Mutating a minibinder against a halobacterial TrmB family regulator

The surface this binder covers is a largely helical patch on a TrmB family transcriptional regulator from Halobacteria, together with the loop at the start of the target chain. The 86-residue minibinder meets it with its first and third helices.

Target sequence: MTELPADLSSPRGKLVYLYLATHGAVEEDDLCEGLGMKRISLYSILQTLREAGHVERVESRYALA

Starting binder: NSKKELEEKRREIANMKKVLAEILKRLAPGIDTSKVDSMSVKELVKFLMSELRKLLAEDPKKYRSIYEQMMIVLSELEEIDEALSQ

Backbone model:
Amino acid sequence: MTELPADLSSPRGKLVYLYLATHGAVEEDDLCEGLGMKRISLYSILQTLREAGHVERVESRYALA
Amino acid sequence: NSKKELEEKRREIANMKKVLAEILKRLAPGIDTSKVDSMSVKELVKFLMSELRKLLAEDPKKYRSIYEQMMIVLSELEEIDEALSQ
């Protein structure tokens, strides 16, 4: 199990990371529903996590990198 | 505007409670999360941390990392909730 990256500064970013850590690869729509976030907010968080190298996207699924 | 922001923060707290409980349910499917919606943030934090400590005691190698991560996020949730109650 990977540790929570020290460079995550927001509670919602940590929450997205933890959700993926426990649920594995998750479809984009399922992430929106499971996290209860507005889609535009989720996309912003996921983009930040991807740019930092913590999350990867394969087709429509997101997982920890 | 600030009343709208306060309402959005309360909604965010309620959502974080639900997601954190579901994360723990994934780790320990036998826990009863049916009362989470009626718990205060303080009650939820105590409940989830108690269950996490049980998991940690059962298998420290497996659960140390997720225990520490959950503790951080639960502590932050509690701080946000206390700030809104002031």
């Amino acid at each position: 199990m990977t540790e929570l990256p020290a460079d995550l500064s927001s509670p919602r970013g940590k929450l997205v990371y933890l959700y993926l850590a426990t649920h594995g690869a998750v479809e984009e729509d399922d992430l929106c529903e499971g996290l209860g976030m507005k889609r535009i907010s989720l996309y912003s968080i996921l983009q930040t996590l991807r740019e930092a190298g913590h999350v990867e996207r394969v087709e429509s699924r997101y997982a920890l990198a | 505007n600030s009343k709208k922001e306060l309402e959005e923060k309360r909604r965010e707290i309620a959502n974080m409670k639900k997601v954190l409980a579901e994360i723990l349910k994934r780790l320990a499917p036998g826990i009863d999360t049916s009362k989470v919606d009626s718990m205060s943030v303080k009650e939820l934090v105590k409940f989830l941390m108690s269950e996490l400590r049980k998991l940690l005691a059962e298998d420290p190698k497996k659960y140390r990392s997720i225990y520490e991560q959950m503790m951080i996020v639960l502590s932050e949730l509690e701080e946000i909730d206390e700030a809104l109650s002031q």

All structures and effects on binding described here are computed predictions, not measurements. Each trial mutates the working design, meaning the best binder so far.

1. Problem: Binder Gln69, in helix 3, hydrogen-bonds to the backbone of target Thr2 and Leu4 and touches Glu3, Leu4 and Leu18. Is the Gln69Met variant predicted to bind more tightly than the starting design? Solution: Yes, far more tightly, and it becomes the working design. Methionine gives up the hydrogen bonds but lies against target Thr2, Glu3, Leu4, Tyr17, Leu18 and Ala21. A flexible, nonpolar chain probably suits this greasy site between loop and helix.

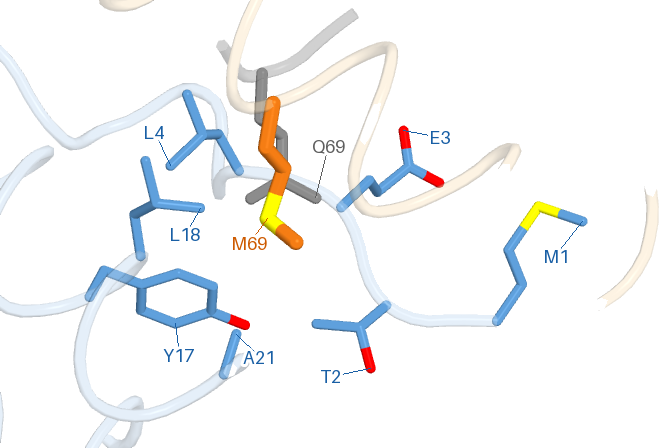
Gln69Met near target Thr2, Leu4, Tyr17, Leu18 and Ala21, with the old side chain gray, the new one orange and target residues blue. These views use one predicted model apiece and draw its polar contacts as dashes; the text goes by what most predictions agree on, which may be fewer bonds.

2. Problem: Binder Leu20 rests on target Leu15, while binder Met69 spans target Leu4 and Leu18. If Leu20Trp+Met69Val were made, would predicted binding suffer? Solution: Yes, severely. No reliable complex emerges. Tryptophan may crowd the interface and valine may fall short, but their effects cannot be separated.

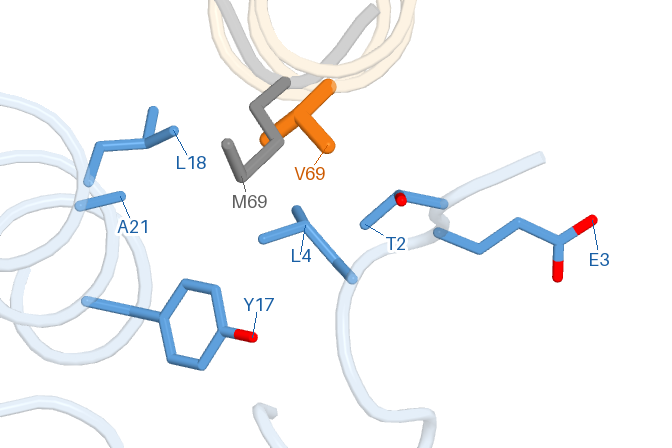
Met69Val beside target Leu4, Tyr17, Leu18 and Ala21.

3. Problem: Binder Ile72 touches target Leu4, and binder Glu76 touches target Pro11 and forms a salt bridge with Lys14. With Ile72Asn+Glu76Asp, would the modelled complex be more or less stable? Solution: About equally stable, so the working design stays. Both new residues keep those contacts, and Asn72 adds a hydrogen bond to target Lys14, though binder Glu12 loses its salt bridge. This edge seems to tolerate polar side chains.

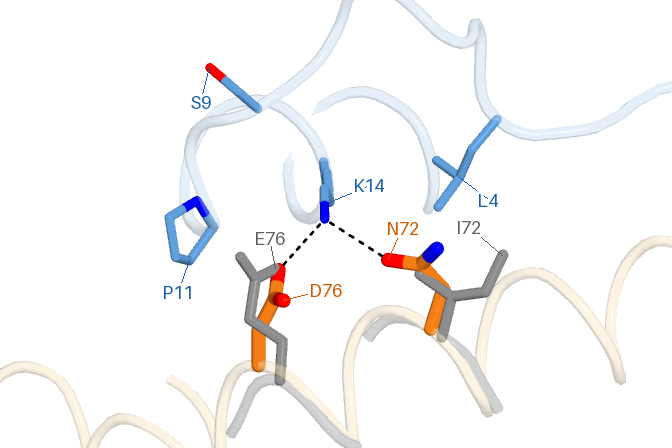
Ile72Asn+Glu76Asp beside target Leu4, Pro11 and Lys14.

4. Problem: Binder Val19 sits against target Leu15 and Leu35, and binder Val73 against target Leu18. Should Val19Ser+Val73Gln be a priority to make? Solution: No; predicted binding falls sharply. The binder cannot be placed with confidence, plausibly because both mutations set polar groups against leucines.

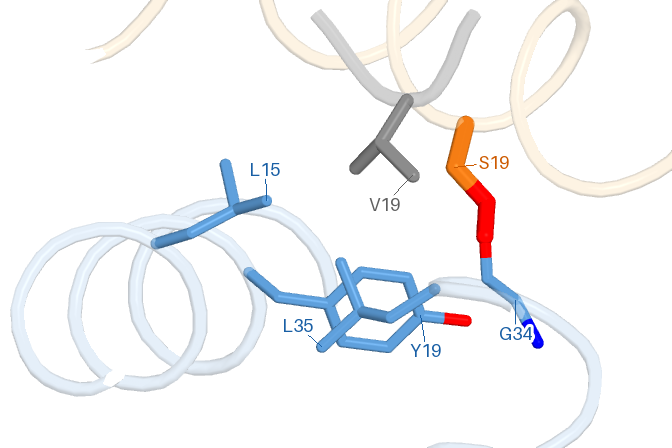
Val19Ser beside target Leu15, Tyr19 and Leu35.

5. Problem: Binder Glu12 forms a salt bridge with target Arg12, and binder Val19 contacts target Leu15 and Leu35. Is the Glu12Ser+Val19Ile variant expected to bind more tightly than the working design? Solution: No; predicted binding is weaker. Ser12 makes no lasting contact, while Ile19 still meets both leucines. Either the lost charge pair or the added bulk could be responsible.

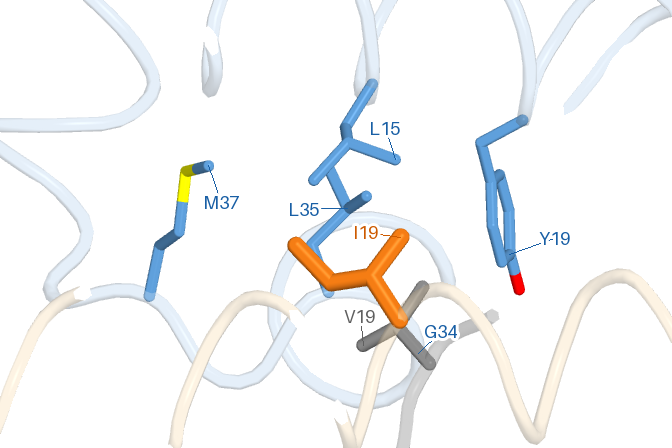
Val19Ile beside target Leu15, Leu35 and Met37.

6. Problem: If Val19Ile alone were made, at the same contact with target Leu15 and Leu35, would predicted binding suffer? Solution: Yes, greatly. Isoleucine touches the same leucines, so the contacts do not explain the drop; perhaps the site is too snug for another carbon. The milder loss in trial 5 therefore need not come from Glu12Ser.

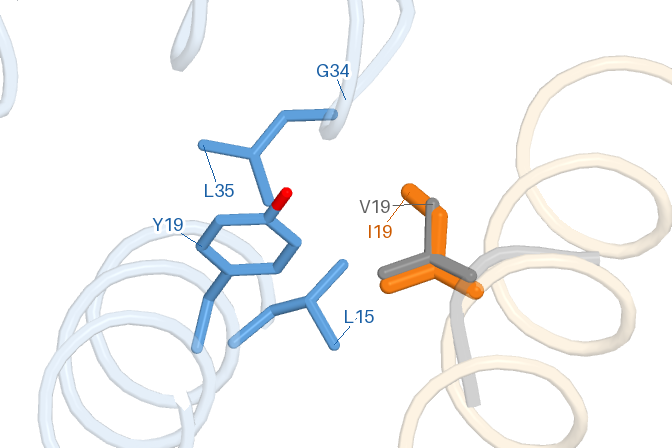
Val19Ile beside target Leu15, Tyr19, Gly34 and Leu35.

7. Problem: Binder Ala14 has no consistent target contact, whereas binder Met69 reaches both the target's opening loop and its adjacent helix. With Ala14Glu+Met69Leu, would the modelled complex be more or less stable? Solution: Much less stable. Glu14 also stays clear of the target, and Leu69 retains only target Leu4 and Leu18. Leucine's shorter, branched shape is the likelier cause, though it is not tested alone.

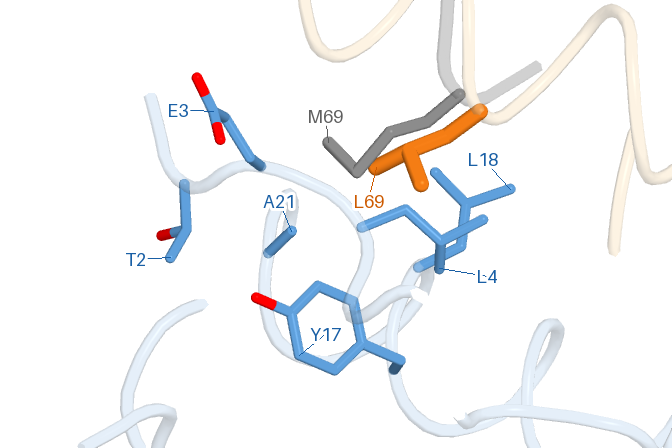
Met69Leu beside target Leu4, Tyr17, Leu18 and Ala21.

8. Problem: Binder Met70 leans on target Leu18, and binder Glu76 meets target Pro11 and Lys14. Does Met70Ala+Glu76Asp deserve priority? Solution: Not particularly; predicted binding is essentially unchanged, and the pair is not kept. Ala70 only grazes target Leu18, but binder Ile66 now contacts that leucine, which may compensate. Asp76 preserves the salt bridge to target Lys14.

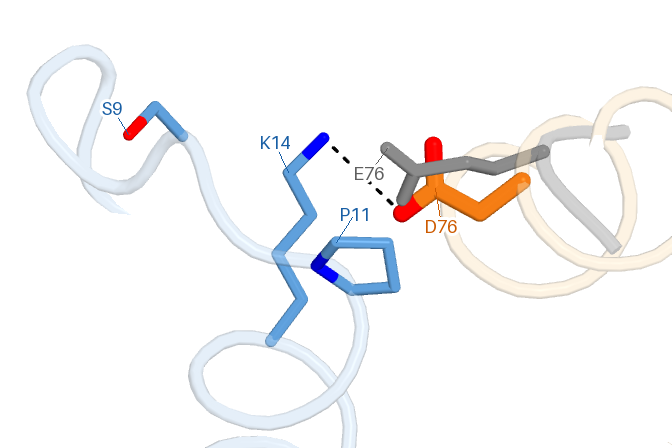
Glu76Asp beside target Ser9, Pro11 and Lys14.

9. Problem: Binder Val19 nestles against target Leu15 and Leu35. Is the Val19Tyr variant predicted to bind more tightly than the working design? Solution: No; computed binding is far weaker. No trustworthy bound arrangement appears, consistent with a site too small for an aromatic ring.

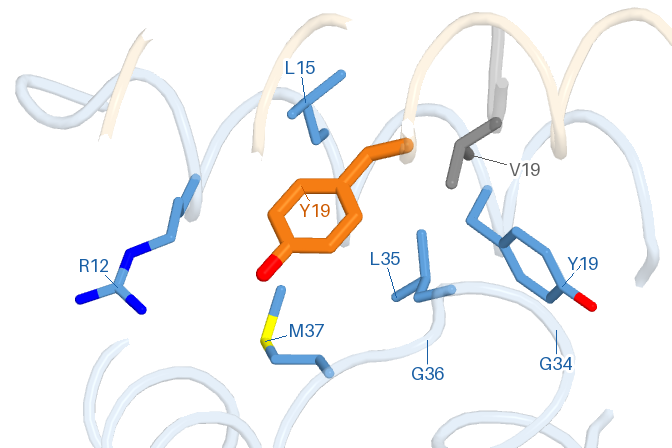
Val19Tyr beside target Arg12, Leu15, Tyr19 and Leu35.

10. Problem: Binder Ile23 contacts target Leu18, Tyr19 and Thr22, and binder Met69 covers the neighboring patch around target Leu18. If Ile23Thr+Met69Arg were made, would predicted binding suffer? Solution: Yes, badly. The binder's placement becomes uncertain. Threonine offers less nonpolar surface and arginine brings charge to a greasy site, so either could be harmful.

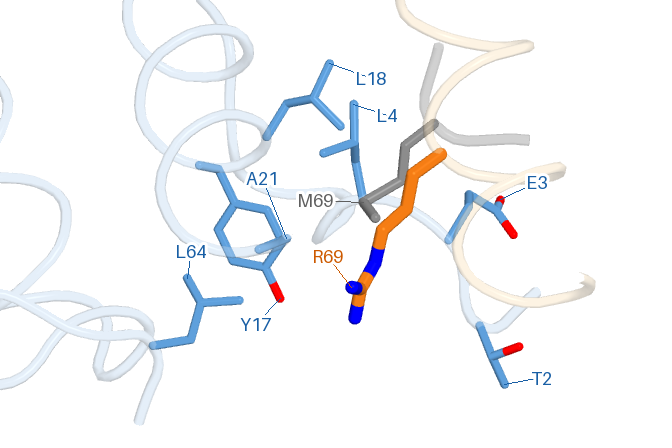
Met69Arg beside target Glu3, Leu4, Tyr17 and Leu18.

11. Problem: Binder Met16 touches target Pro11, and binder Ile72 touches target Leu4. With Met16Gln+Ile72Glu, would the modelled complex be more or less stable? Solution: Less stable. Gln16 shifts to target Leu15, Glu72 keeps its contact and gains a salt bridge to target Lys14, and binder Ser65 loses its hydrogen bond to the backbone of target Thr2. The new charge pair apparently cannot offset the other changes.

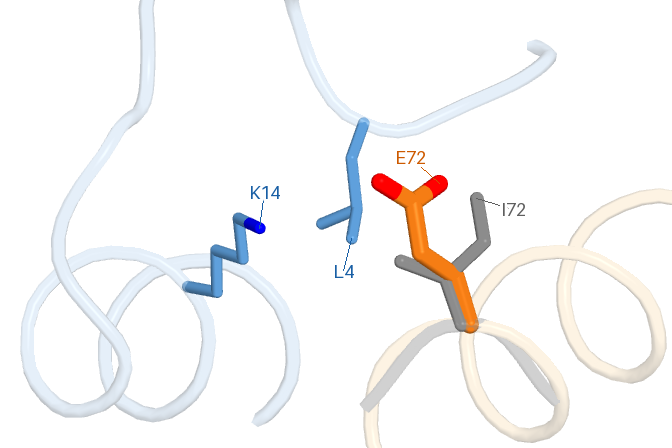
Ile72Glu beside target Leu4 and Lys14.

12. Problem: Binder Val19 meets target Leu15 and Leu35, while binder Met69 reaches residues including target Thr2, Tyr17 and Ala21. Should Val19Thr+Met69Leu be prioritized? Solution: No; expected binding drops steeply. Thr19 keeps both leucines and adds a hydrogen bond to the backbone of target Gly34, but Leu69 again touches only target Leu4 and Leu18. That lost reach may matter, as may threonine's polarity.

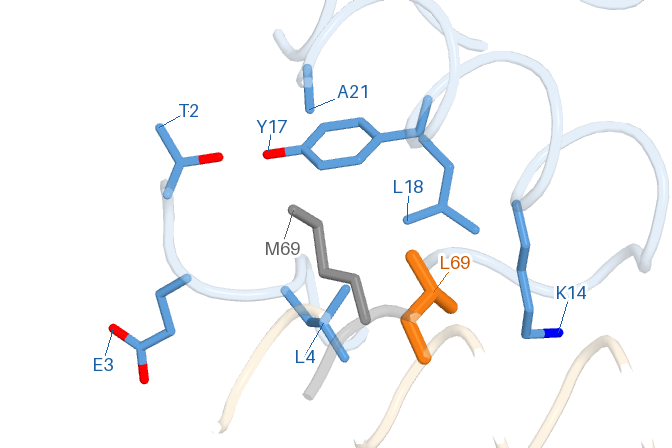
Met69Leu beside target Leu4, Lys14, Tyr17 and Leu18.

13. Problem: Binder Ile23 lies against target Leu18, Tyr19 and Thr22. Is the Ile23Val variant predicted to bind more tightly than the working design? Solution: No, much more weakly. Valine no longer reaches target Tyr19, and contacts shift along helix 1, with binder Leu20 leaving target Leu15. Isoleucine's extra carbon appears to help seat the helix.

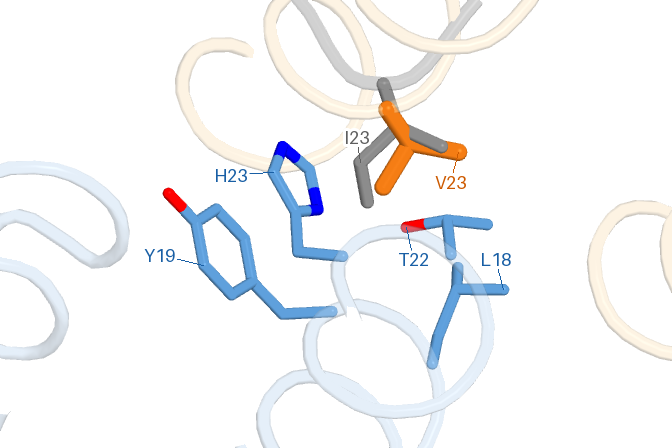
Ile23Val beside target Leu18, Tyr19 and Thr22.

14. Problem: If Ile23Arg were made, replacing that same contact with target Leu18, Tyr19 and Thr22, would predicted binding suffer? Solution: Yes, heavily. No dependable complex is found. Extra length is evidently not enough, and a charged group probably fits poorly on this mostly nonpolar surface.

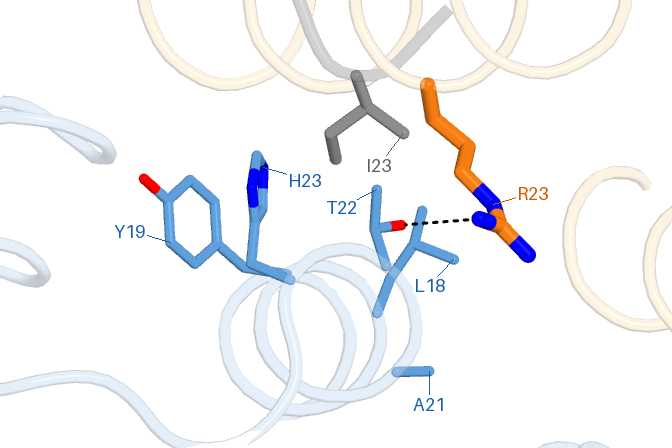
Ile23Arg beside target Leu18, Tyr19, Thr22 and His23.

15. Problem: Binder Glu12 lies along target Arg12 and pairs with its charge. With Glu12Tyr, would the modelled complex be more or less stable? Solution: Far less stable. Tyrosine merely brushes target Pro11 and Arg12, and binder Ser65 loses its hydrogen bond to target Thr2. Trials 3 and 8 lose the same salt bridge at no clear cost, so the bulky ring may matter more than the missing charge.

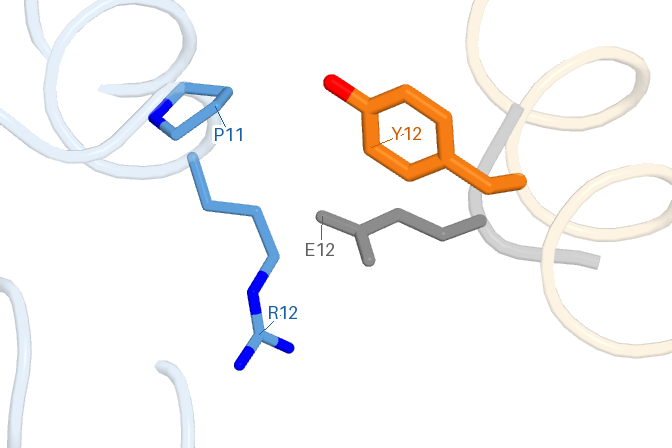
Glu12Tyr beside target Pro11 and Arg12.

16. Problem: Binder Ala14 makes no lasting contact, while binder Arg26 hydrogen-bonds to the backbone of target Thr22 and touches His23. Does Ala14Glu+Arg26His deserve priority? Solution: Yes; predicted binding rises, and both mutations join the working design. His26 makes the same contacts as arginine and Glu14 remains off the interface. The contacts do not explain the gain, and neither mutation can be credited alone.

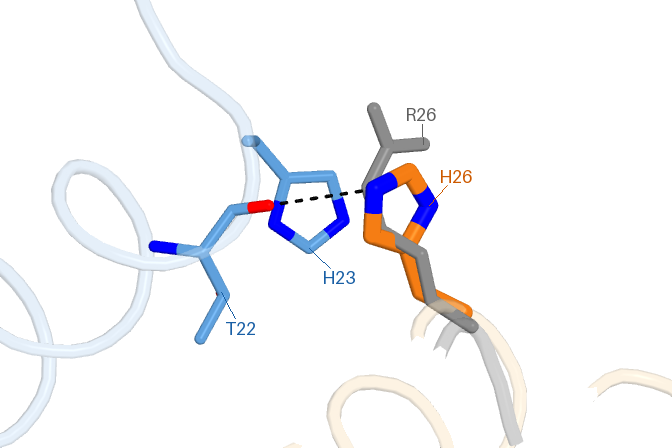
Arg26His beside target Thr22 and His23.

17. Problem: Binder Ile23 contacts target Leu18, Tyr19 and Thr22, and binder Glu76 contacts target Pro11 and Lys14. Is the Ile23His+Glu76Pro variant expected to bind more tightly than the working design? Solution: No; predicted binding is far weaker, with no convincing bound structure. Histidine puts a polar ring at a nonpolar site, while proline removes the acid and may distort helix 3. Either could account for the loss.

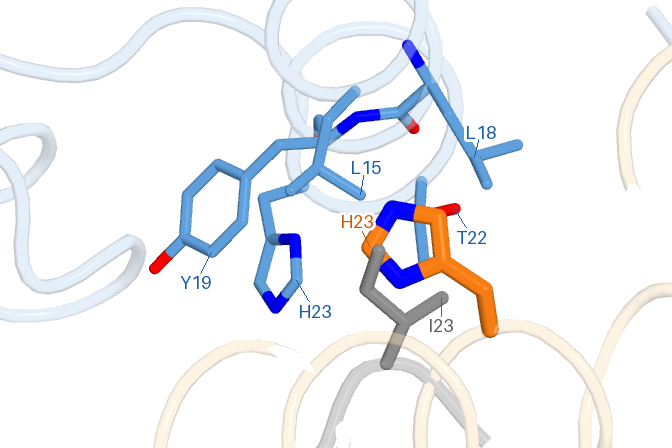
Ile23His beside target Leu15, Leu18, Tyr19 and Thr22.

The best design overall carries Ala14Glu+Arg26His+Gln69Met and is predicted to bind far better than the starting binder, with a confidently modelled interface.

Final binder: NSKKELEEKRREIENMKKVLAEILKHLAPGIDTSKVDSMSVKELVKFLMSELRKLLAEDPKKYRSIYEMMMIVLSELEEIDEALSQ

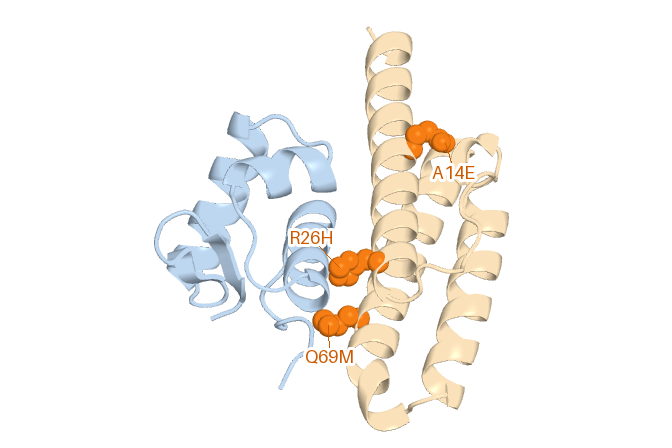
The final complex, with the target pale blue, the binder pale orange and the side chains from Ala14Glu+Arg26His+Gln69Met as orange spheres.

The predictions favor a closely fitted nonpolar core built on three binder positions. Position 69 does best with methionine, which reaches from the target's opening loop to Tyr17, Leu18 and Ala21. Position 19 does best with a small valine against target Leu15 and Leu35, and position 23 with isoleucine against target Leu18, Tyr19 and Thr22. One carbon more at 19, or one fewer at 23, sharply lowers predicted binding.

Around that core there is more freedom. Binder position 76 pairs with target Lys14 as either glutamate or aspartate, and Asn72 or Ala70 is tolerated alongside Asp76. Binder Glu14 and His26 are favored together. The predictions argue against polar, charged or aromatic replacements in the core, against tyrosine at position 12, and against giving up nonpolar fit for an extra hydrogen bond or salt bridge.